Recognition of a Treponema primitia dehydratase by a minibinder

The target was 3-hydroxylacyl-ACP dehydratase from Treponema primitia.

Target sequence: MIGGNIERDELLTLLPHKGKMFLLSRILAYDTSKRTLRAEYDITRDCLFYDPELGGVPAWVSFEFMAQSISSLSGLVSRERGEPPKLGCILSVSNMEIKRPLLKAGTTVCIDVNKDCMVEGVFSFDCTVSLDGTEAVAAKLMVMDVDDLSIFTKGA

Starting binder sequence: MEEKIKMSVNVERYVRGGLIFVVGMELEKVNGHIRVNFSDIFYVDSDDDDDEFDELRAEAIRELSEPYKEFEREVKKKE

Modelled complex:
């Protein structure tokens, strides 16, 4: 299914919980068959990771925007299937290259996540964050869906 | 030829019920850019919920800010 234009109120319904840490502003486009998604995040002084000494959000925090974009995509897949959202877990963020160190307040960044492959329930995504049409951050994320967190805590 | 400068930082959190939560950040200077790798390692008792994890995660991420800035300064001093 291809779609887009999901504003924040609807976006919050795609997640298993609506914690204070959910950052994304909106989804512009998605494809649940290919598992691709483009989101935006408005950088303001009210952002959770805003640094007043820098005047913006440090770009290395982008791994969180990338992870939340993948989580939103998972929520869209679940919704298409009439299933509740699943919990997601970041296994690793690899080779995150910081090309621009600051996401300046007063701008909107674009997050693109694209599935590369899936092996034994682990998804690999190629992710970017762009500012003014120029790539600021790129990384590979490895993630998996889980039924609950007990699998990771005590002998499953 | 550029020497590799590396730094590793772990932030651990302990919650009631025996959870140990580790956010690992590894930094290096490669080809004029900072490259970052993150790992999440956490151990949770059966009674913890997602809201507590979100709060601990946000705190751990904030604590990585100063080490990152120190690494940036260290990289600049070597140039």
């Amino acid at each position: 299914m291809i779609g887009g234009n999901i504003e924040r109120d609807e976006l919050l319904t795609l997640l298993p919980h609506k914690g204070k840490m959910f950052l994304l502003s909106r989804i512009l486009a998605y494809d649940t068959s290919k598992r691709t998604l483009r989101a935006e995040y408005d950088i303001t002084r009210d952002c959770l990771f805003y640094d007043p000494e820098l005047g913006g959000v440090p770009a290395w925090v982008s791994f969180e925007f990338m992870a939340q974009s993948i989580s939103s995509l998972s929520g869209l897949v679940s919704r298409e299937r009439g299933e509740p959202p699943k919990l997601g877990c970041i296994l690793s963020v690899s080779n995150m290259e910081i090309k621009r160190p600051l996401l300046k307040a007063g701008t909107t960044v674009c997050i693109d996540v694209n599935k590369d492959c899936m092996v034994e329930g682990v998804f690999s995504f190629d992710c970017t964050v762009s500012l003014d049409g120029t790539e600021a951050v790129a990384a590979k994320l490895m993630v998996m869906d889980v039924d609950d967190l007990s699998i990771f805590t005590k002998g499953a | 030829m550029e020497e590799k400068i590396k730094m590793s930082v772990n932030v651990e959190r302990y919650v009631r019920g025996g959870l140990i939560f580790v956010v690992g950040m590894e930094l290096e200077k490669v080809n004029g850019h900072i490259r970052v790798n993150f790992s999440d390692i956490f151990y949770v008792d059966s009674d913890d919920d997602d809201d507590e994890f979100d709060e601990l995660r946000a705190e751990a991420i904030r604590e990585l800010s100063e080490p990152y800035k120190e690494f940036e300064r260290e990289v600049k001093k070597k140039e």

All structures and binding effects described here were computed, and only experiments could confirm them.

The first round changed the binder's Arg57 to Phe and Tyr68 to Leu, and the pair came out behind in the prediction. Both helix positions kept their target neighbors, Met21 and Trp60 respectively, but phenylalanine could not replace arginine's salt bridge to target Glu64, and the binder shifted its pose. The lost charge pair was a plausible cause, although the smaller side chain at 68 may have contributed. The starting sequence remained the working design.

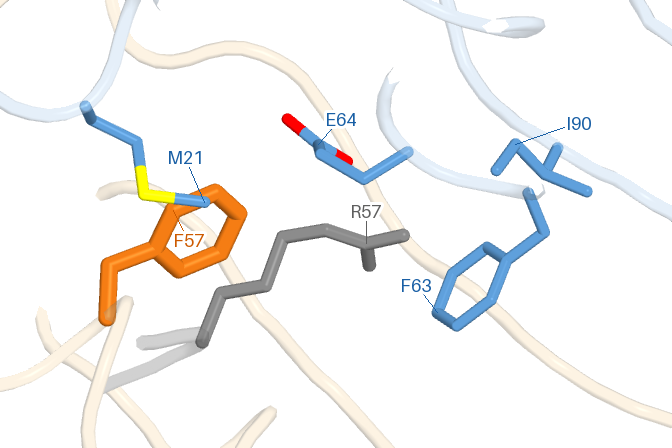
Arg57 to Phe near Met21, Phe63, Glu64 and Ile90, with the old side chain gray, the new one orange and target residues blue. Throughout, dashed lines are the polar contacts of just the one model drawn; a bond that most other predictions lack is treated as absent in the text.

Changing His33 to Lys, in the binder's third strand, left the prediction about level. Histidine had only grazed target Glu97, Ile98 and Lys99, and lysine found no lasting partner. Nearby, binder Ile34 lost its backbone hydrogen bond to target Ile98 and binder Arg35 its salt bridge to target Glu97, suggesting that this end of the strand could loosen at little cost. The edit was not kept.

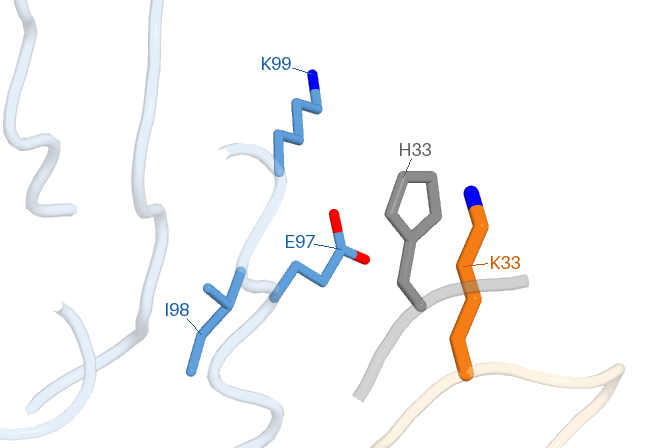
His33 to Lys beside target Glu97, Ile98 and Lys99.

Next came His33 to Tyr with Arg35 to Glu, which were expected neither to help nor to hurt and were set aside. Tyrosine merely brushed target Ile98. Glutamate put a negative charge beside target Glu97, where arginine had formed a salt bridge, but also hydrogen-bonded to target Asn95. Either that bond offset the repulsion or charge mattered little here.

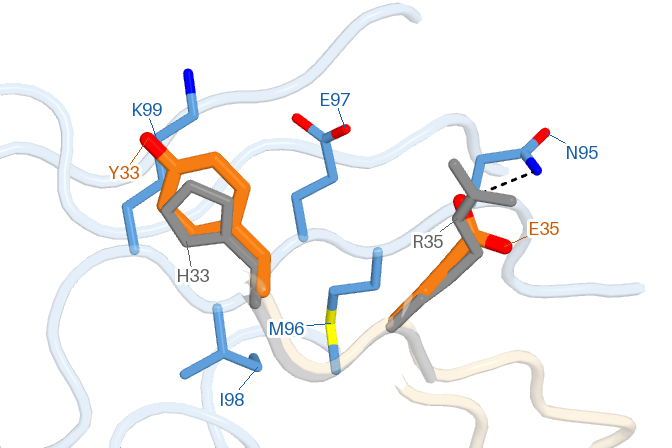
Arg35 to Glu and His33 to Tyr along target Asn95 to Lys99.

Round four combined Phe38 to Trp with Arg57 to Ile and fell behind in the prediction. On the third strand, tryptophan preserved phenylalanine's contacts with target Trp60, Phe63, Val93 and Met96, along with the backbone bond to Val93. Isoleucine still met target Met21 but gave up the salt bridge to Glu64. A second setback on removing Arg57 hinted that its charge mattered, though the bulkier ring at 38 could not be excluded.

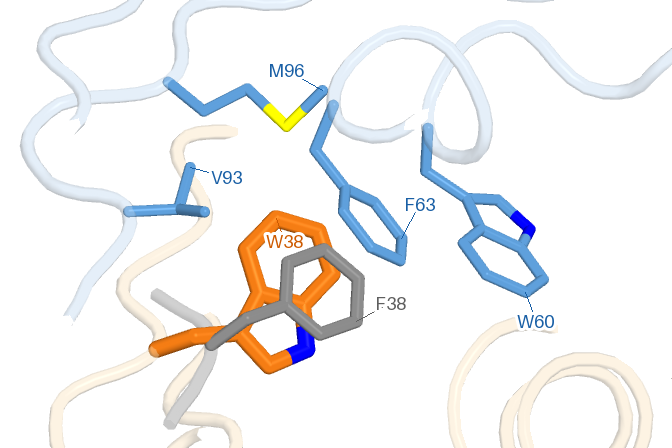
Phe38 to Trp among target Trp60, Phe63, Val93 and Met96.

Val44 to Gln and Lys69 to Asn together made no appreciable difference to the prediction and were not retained. Position 44, in the binder's fourth strand, traded target Thr153 for His17. On the helix, asparagine lost lysine's salt bridges to target Asp51 and Glu53. Such pairs often contribute little when water competes for them, which may explain the tolerance.

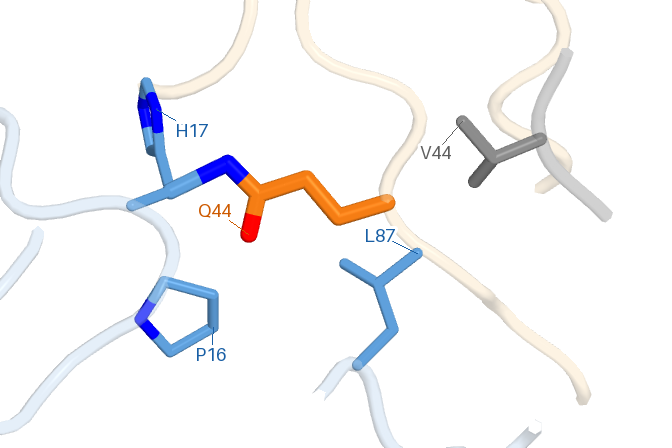
Val44 to Gln near target Pro16, His17 and Leu87, with the old binder laid onto the new pose.

On its own, Val36 to Thr was expected to hurt. Threonine kept the backbone bond and side-chain contact with target Met96 but lost touch with Ile98, and binder Ile34 again lost its bond to that residue. Threonine has nearly valine's shape, with a hydroxyl in place of a methyl, so the likely cost was a polar group facing a hydrophobic surface. Valine stayed.

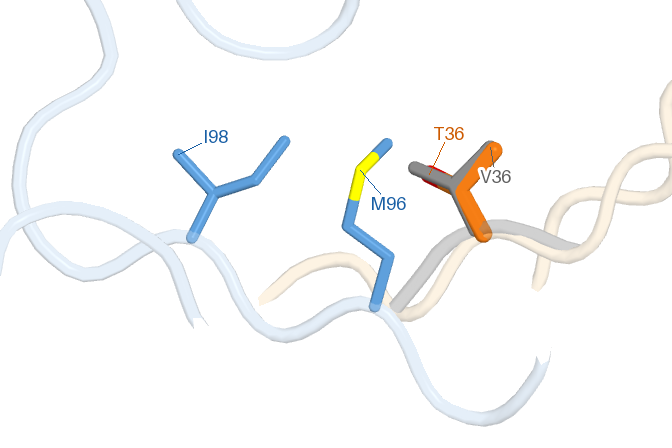
Val36 to Thr against target Met96 and Ile98.

In round seven, the binder's Asp51 to Asn finished even with the working design in the prediction. This helix residue went from skimming target His17 to skimming Gly19. With so little engagement, its charge appeared dispensable, and the edit was dropped.

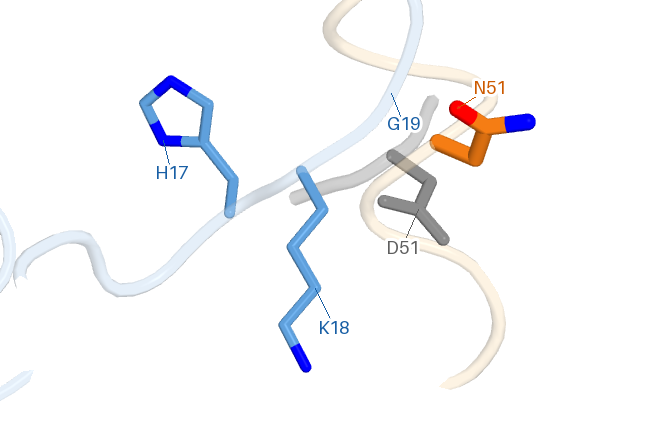
Asp51 to Asn near target His17, Lys18 and Gly19.

Asp50 to Glu, in the loop before the binder's helix, likewise had no clear predicted effect. The longer acid rested against target His17 as the shorter one had, and a new contact between binder Val44 and target Leu149 brought no evident gain. Aspartate remained.

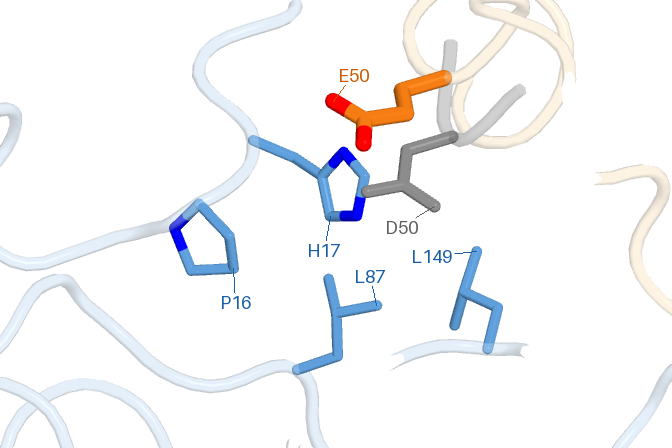
Asp50 to Glu with target Pro16, His17, Leu87 and Leu149.

Pairing Arg35 to Tyr with Asp50 to Gln left the design about where it stood in the prediction, and neither was adopted. Tyrosine lay against target Asn95 and Glu97, replacing the salt bridge with a hydrogen bond, while glutamine kept the contact with target His17. Neither position seemed to need a charge.

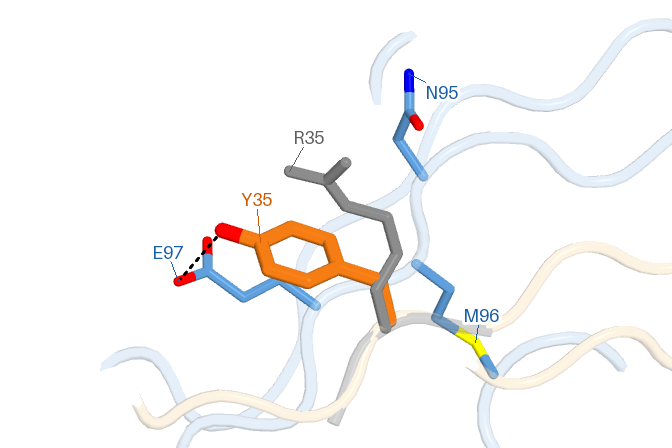
Arg35 to Tyr beside target Asn95, Met96 and Glu97.

Round ten changed Ile41 to Met, which came out ahead in the prediction. Isoleucine, in the loop between the third and fourth strands, had had no consistent partner. Methionine reached target Phe63, Ile90 and Leu91, and its backbone hydrogen-bonded to Leu91. Binder Tyr43 also settled against target Ile90 and bonded to Glu64. The flexible, unbranched side chain probably let this segment lie closer to the target's strand. This became the working design.

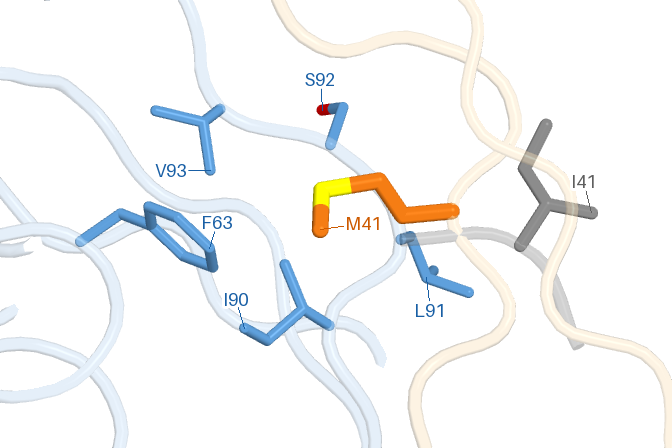
Ile41 to Met with target Phe63 and Ile90 to Val93, the old binder laid onto the new pose.

Val36 to Ile with Asn37 to Asp produced no real predicted change and was not carried forward. Isoleucine kept the contacts with target Met96 and reached Ile98, which valine no longer touched in the working design. Aspartate preserved asparagine's hydrogen bond to the backbone of target Asn95. Taken with the threonine result, this suggested that nonpolar character mattered more at 36 than extra reach.

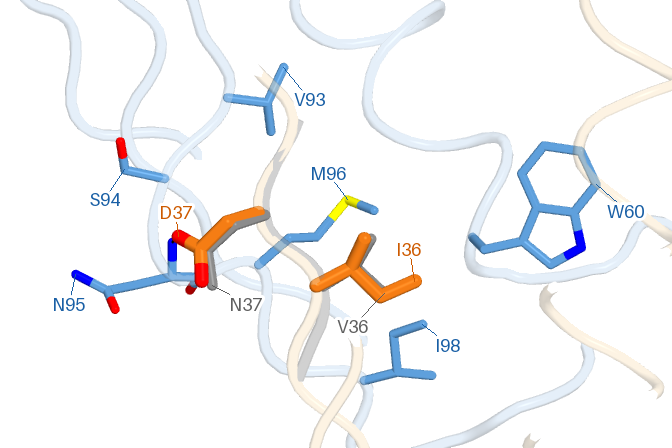
Val36 to Ile and Asn37 to Asp near target Trp60, Asn95, Met96 and Ile98.

The loop edits Ser46 to Asn and Asp49 to Gly were predicted to be roughly neutral and were left behind. Asparagine made firmer contact with target His17 than serine had, while glycine surrendered aspartate's contact with target Lys18 and the hydrogen bond to its backbone. Gain and loss may have cancelled, or both may have been minor.

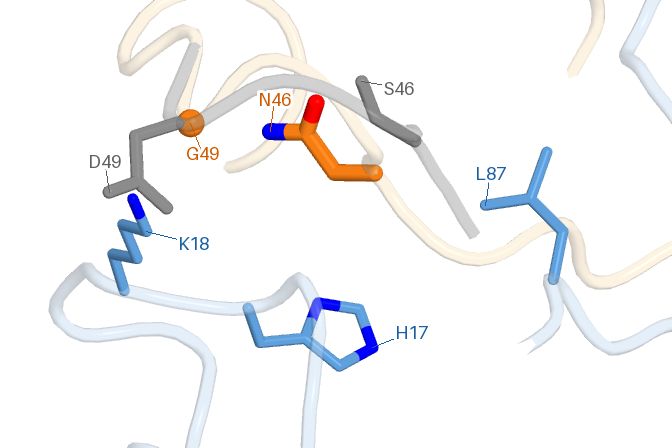
Ser46 to Asn and Asp49 to Gly near target His17, Lys18 and Leu87.

Round thirteen joined Asn37 to Asp with Leu64 to Phe, and the prediction hardly moved. Aspartate again held the backbone of target Asn95, and on the binder's helix phenylalanine leaned on target Trp60 just as leucine had. The aromatic ring found no additional partner, and the working design stood.

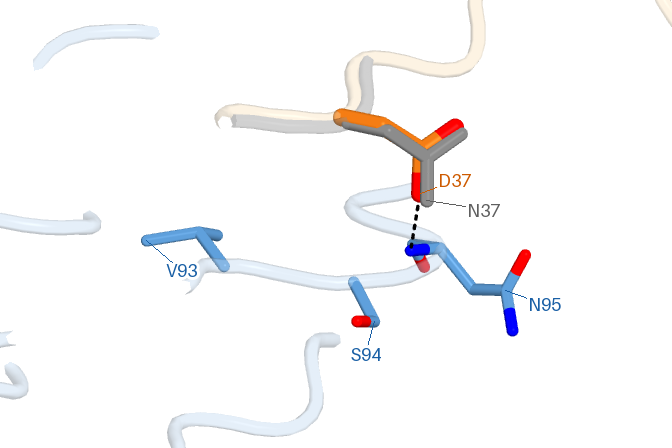
Asn37 to Asp beside target Val93, Ser94 and Asn95.

Phe42 to Val and Val44 to Pro, both in the fourth strand, were together expected to help and were carried forward. Their partners did not change: position 42 still met target Phe152, and 44 met Cys89, Leu149 and Phe152. Elsewhere, binder Asp45, Phe53 and Ile61 gained contacts with target Gly88, Leu149 and Val61, respectively, while binder Met41 lost target Phe63. A smaller side chain and a rigid proline may have seated the strand better, but the contacts did not single out either edit.

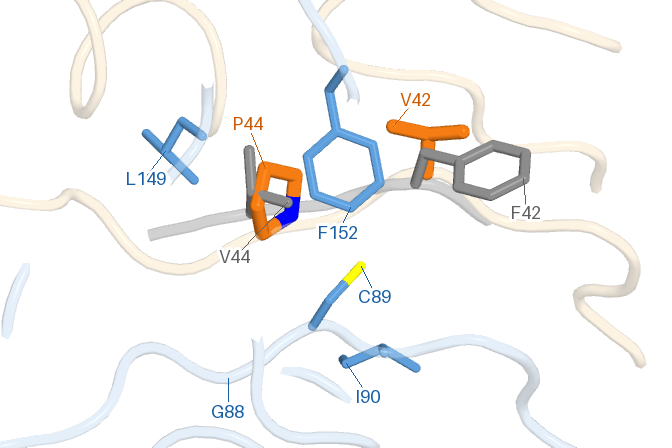
Val44 to Pro and Phe42 to Val against target Cys89, Ile90, Leu149 and Phe152.

With Phe38 to Met and Pro44 to Ser, the binder came out behind in the prediction. Methionine kept target Phe63 and Val93 but lost Trp60, and serine made only glancing contact with the patch proline had covered. Between them, binder Met41 let go of target Ile90 and Leu91, backbone bond included. Weaker anchoring on either side could have loosened the segment, and both edits were discarded.

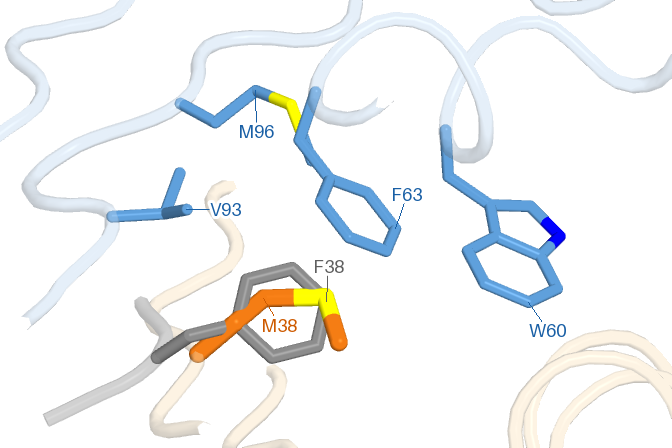
Phe38 to Met among target Trp60, Phe63, Val93 and Met96.

Round sixteen combined Asn37 to Asp with Ala58 to Ile and came out ahead in the prediction, so both were kept. Aspartate maintained the bond to target Asn95. On the helix, alanine had touched only target Phe49, whereas isoleucine also reached Lys20, Met21 and Leu48. New hydrogen bonds linked binder Asp47 and Asp51 to target His17, and binder Arg62 to the backbone of target Leu48. Since Asp37 had appeared in neutral rounds, better filling by isoleucine was the likelier explanation, though it was never tested alone.

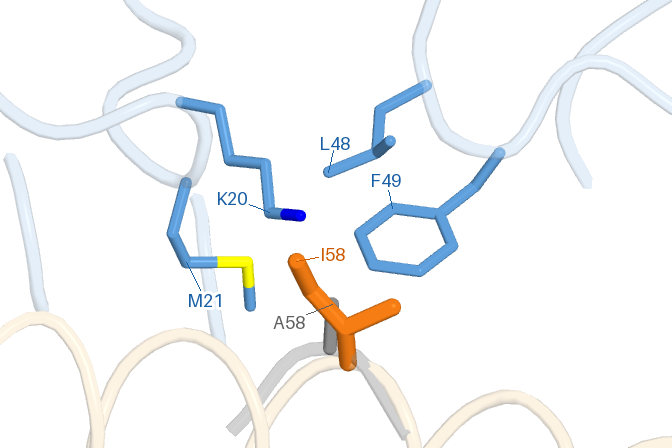
Ala58 to Ile against target Lys20, Met21, Leu48 and Phe49.

This was the best design overall, carrying Asn37 to Asp, Ile41 to Met, Phe42 to Val, Val44 to Pro and Ala58 to Ile. It came out far ahead of the start in the prediction, with a confidently modelled interface.

Final binder sequence: MEEKIKMSVNVERYVRGGLIFVVGMELEKVNGHIRVDFSDMVYPDSDDDDDEFDELRIEAIRELSEPYKEFEREVKKKE

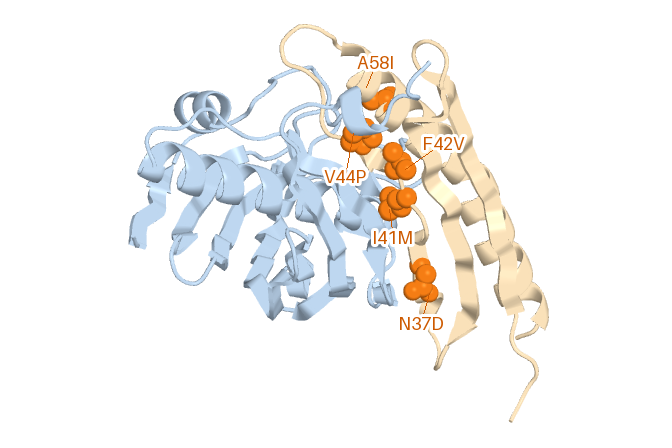
The final complex, with the target pale blue, the binder pale orange and the changed side chains as orange spheres.

The predictions favored a binder that paired its backbone with the target from Gly88 to Ile98 and anchored that pairing with hydrophobic side chains. On the binder, this meant valine or isoleucine at 36, phenylalanine at 38 against target Trp60 and Phe63, methionine at 41 against target Ile90 and Leu91, and compact nonpolar residues at 42 and 44 against target Phe152. On the helix, the favored arrangement placed a bulky aliphatic residue at 58 against target Met21, Leu48 and Phe49, and kept arginine at 57 paired with target Glu64.

A polar residue at 36 was disfavored, as were the combinations that removed Arg57 or replaced Phe38. Changing charges at binder positions 33, 35, 49, 50, 51 and 69 made little predicted difference, so the computed gains appeared to come mainly from closer nonpolar fit and the hydrogen bonds that accompanied it.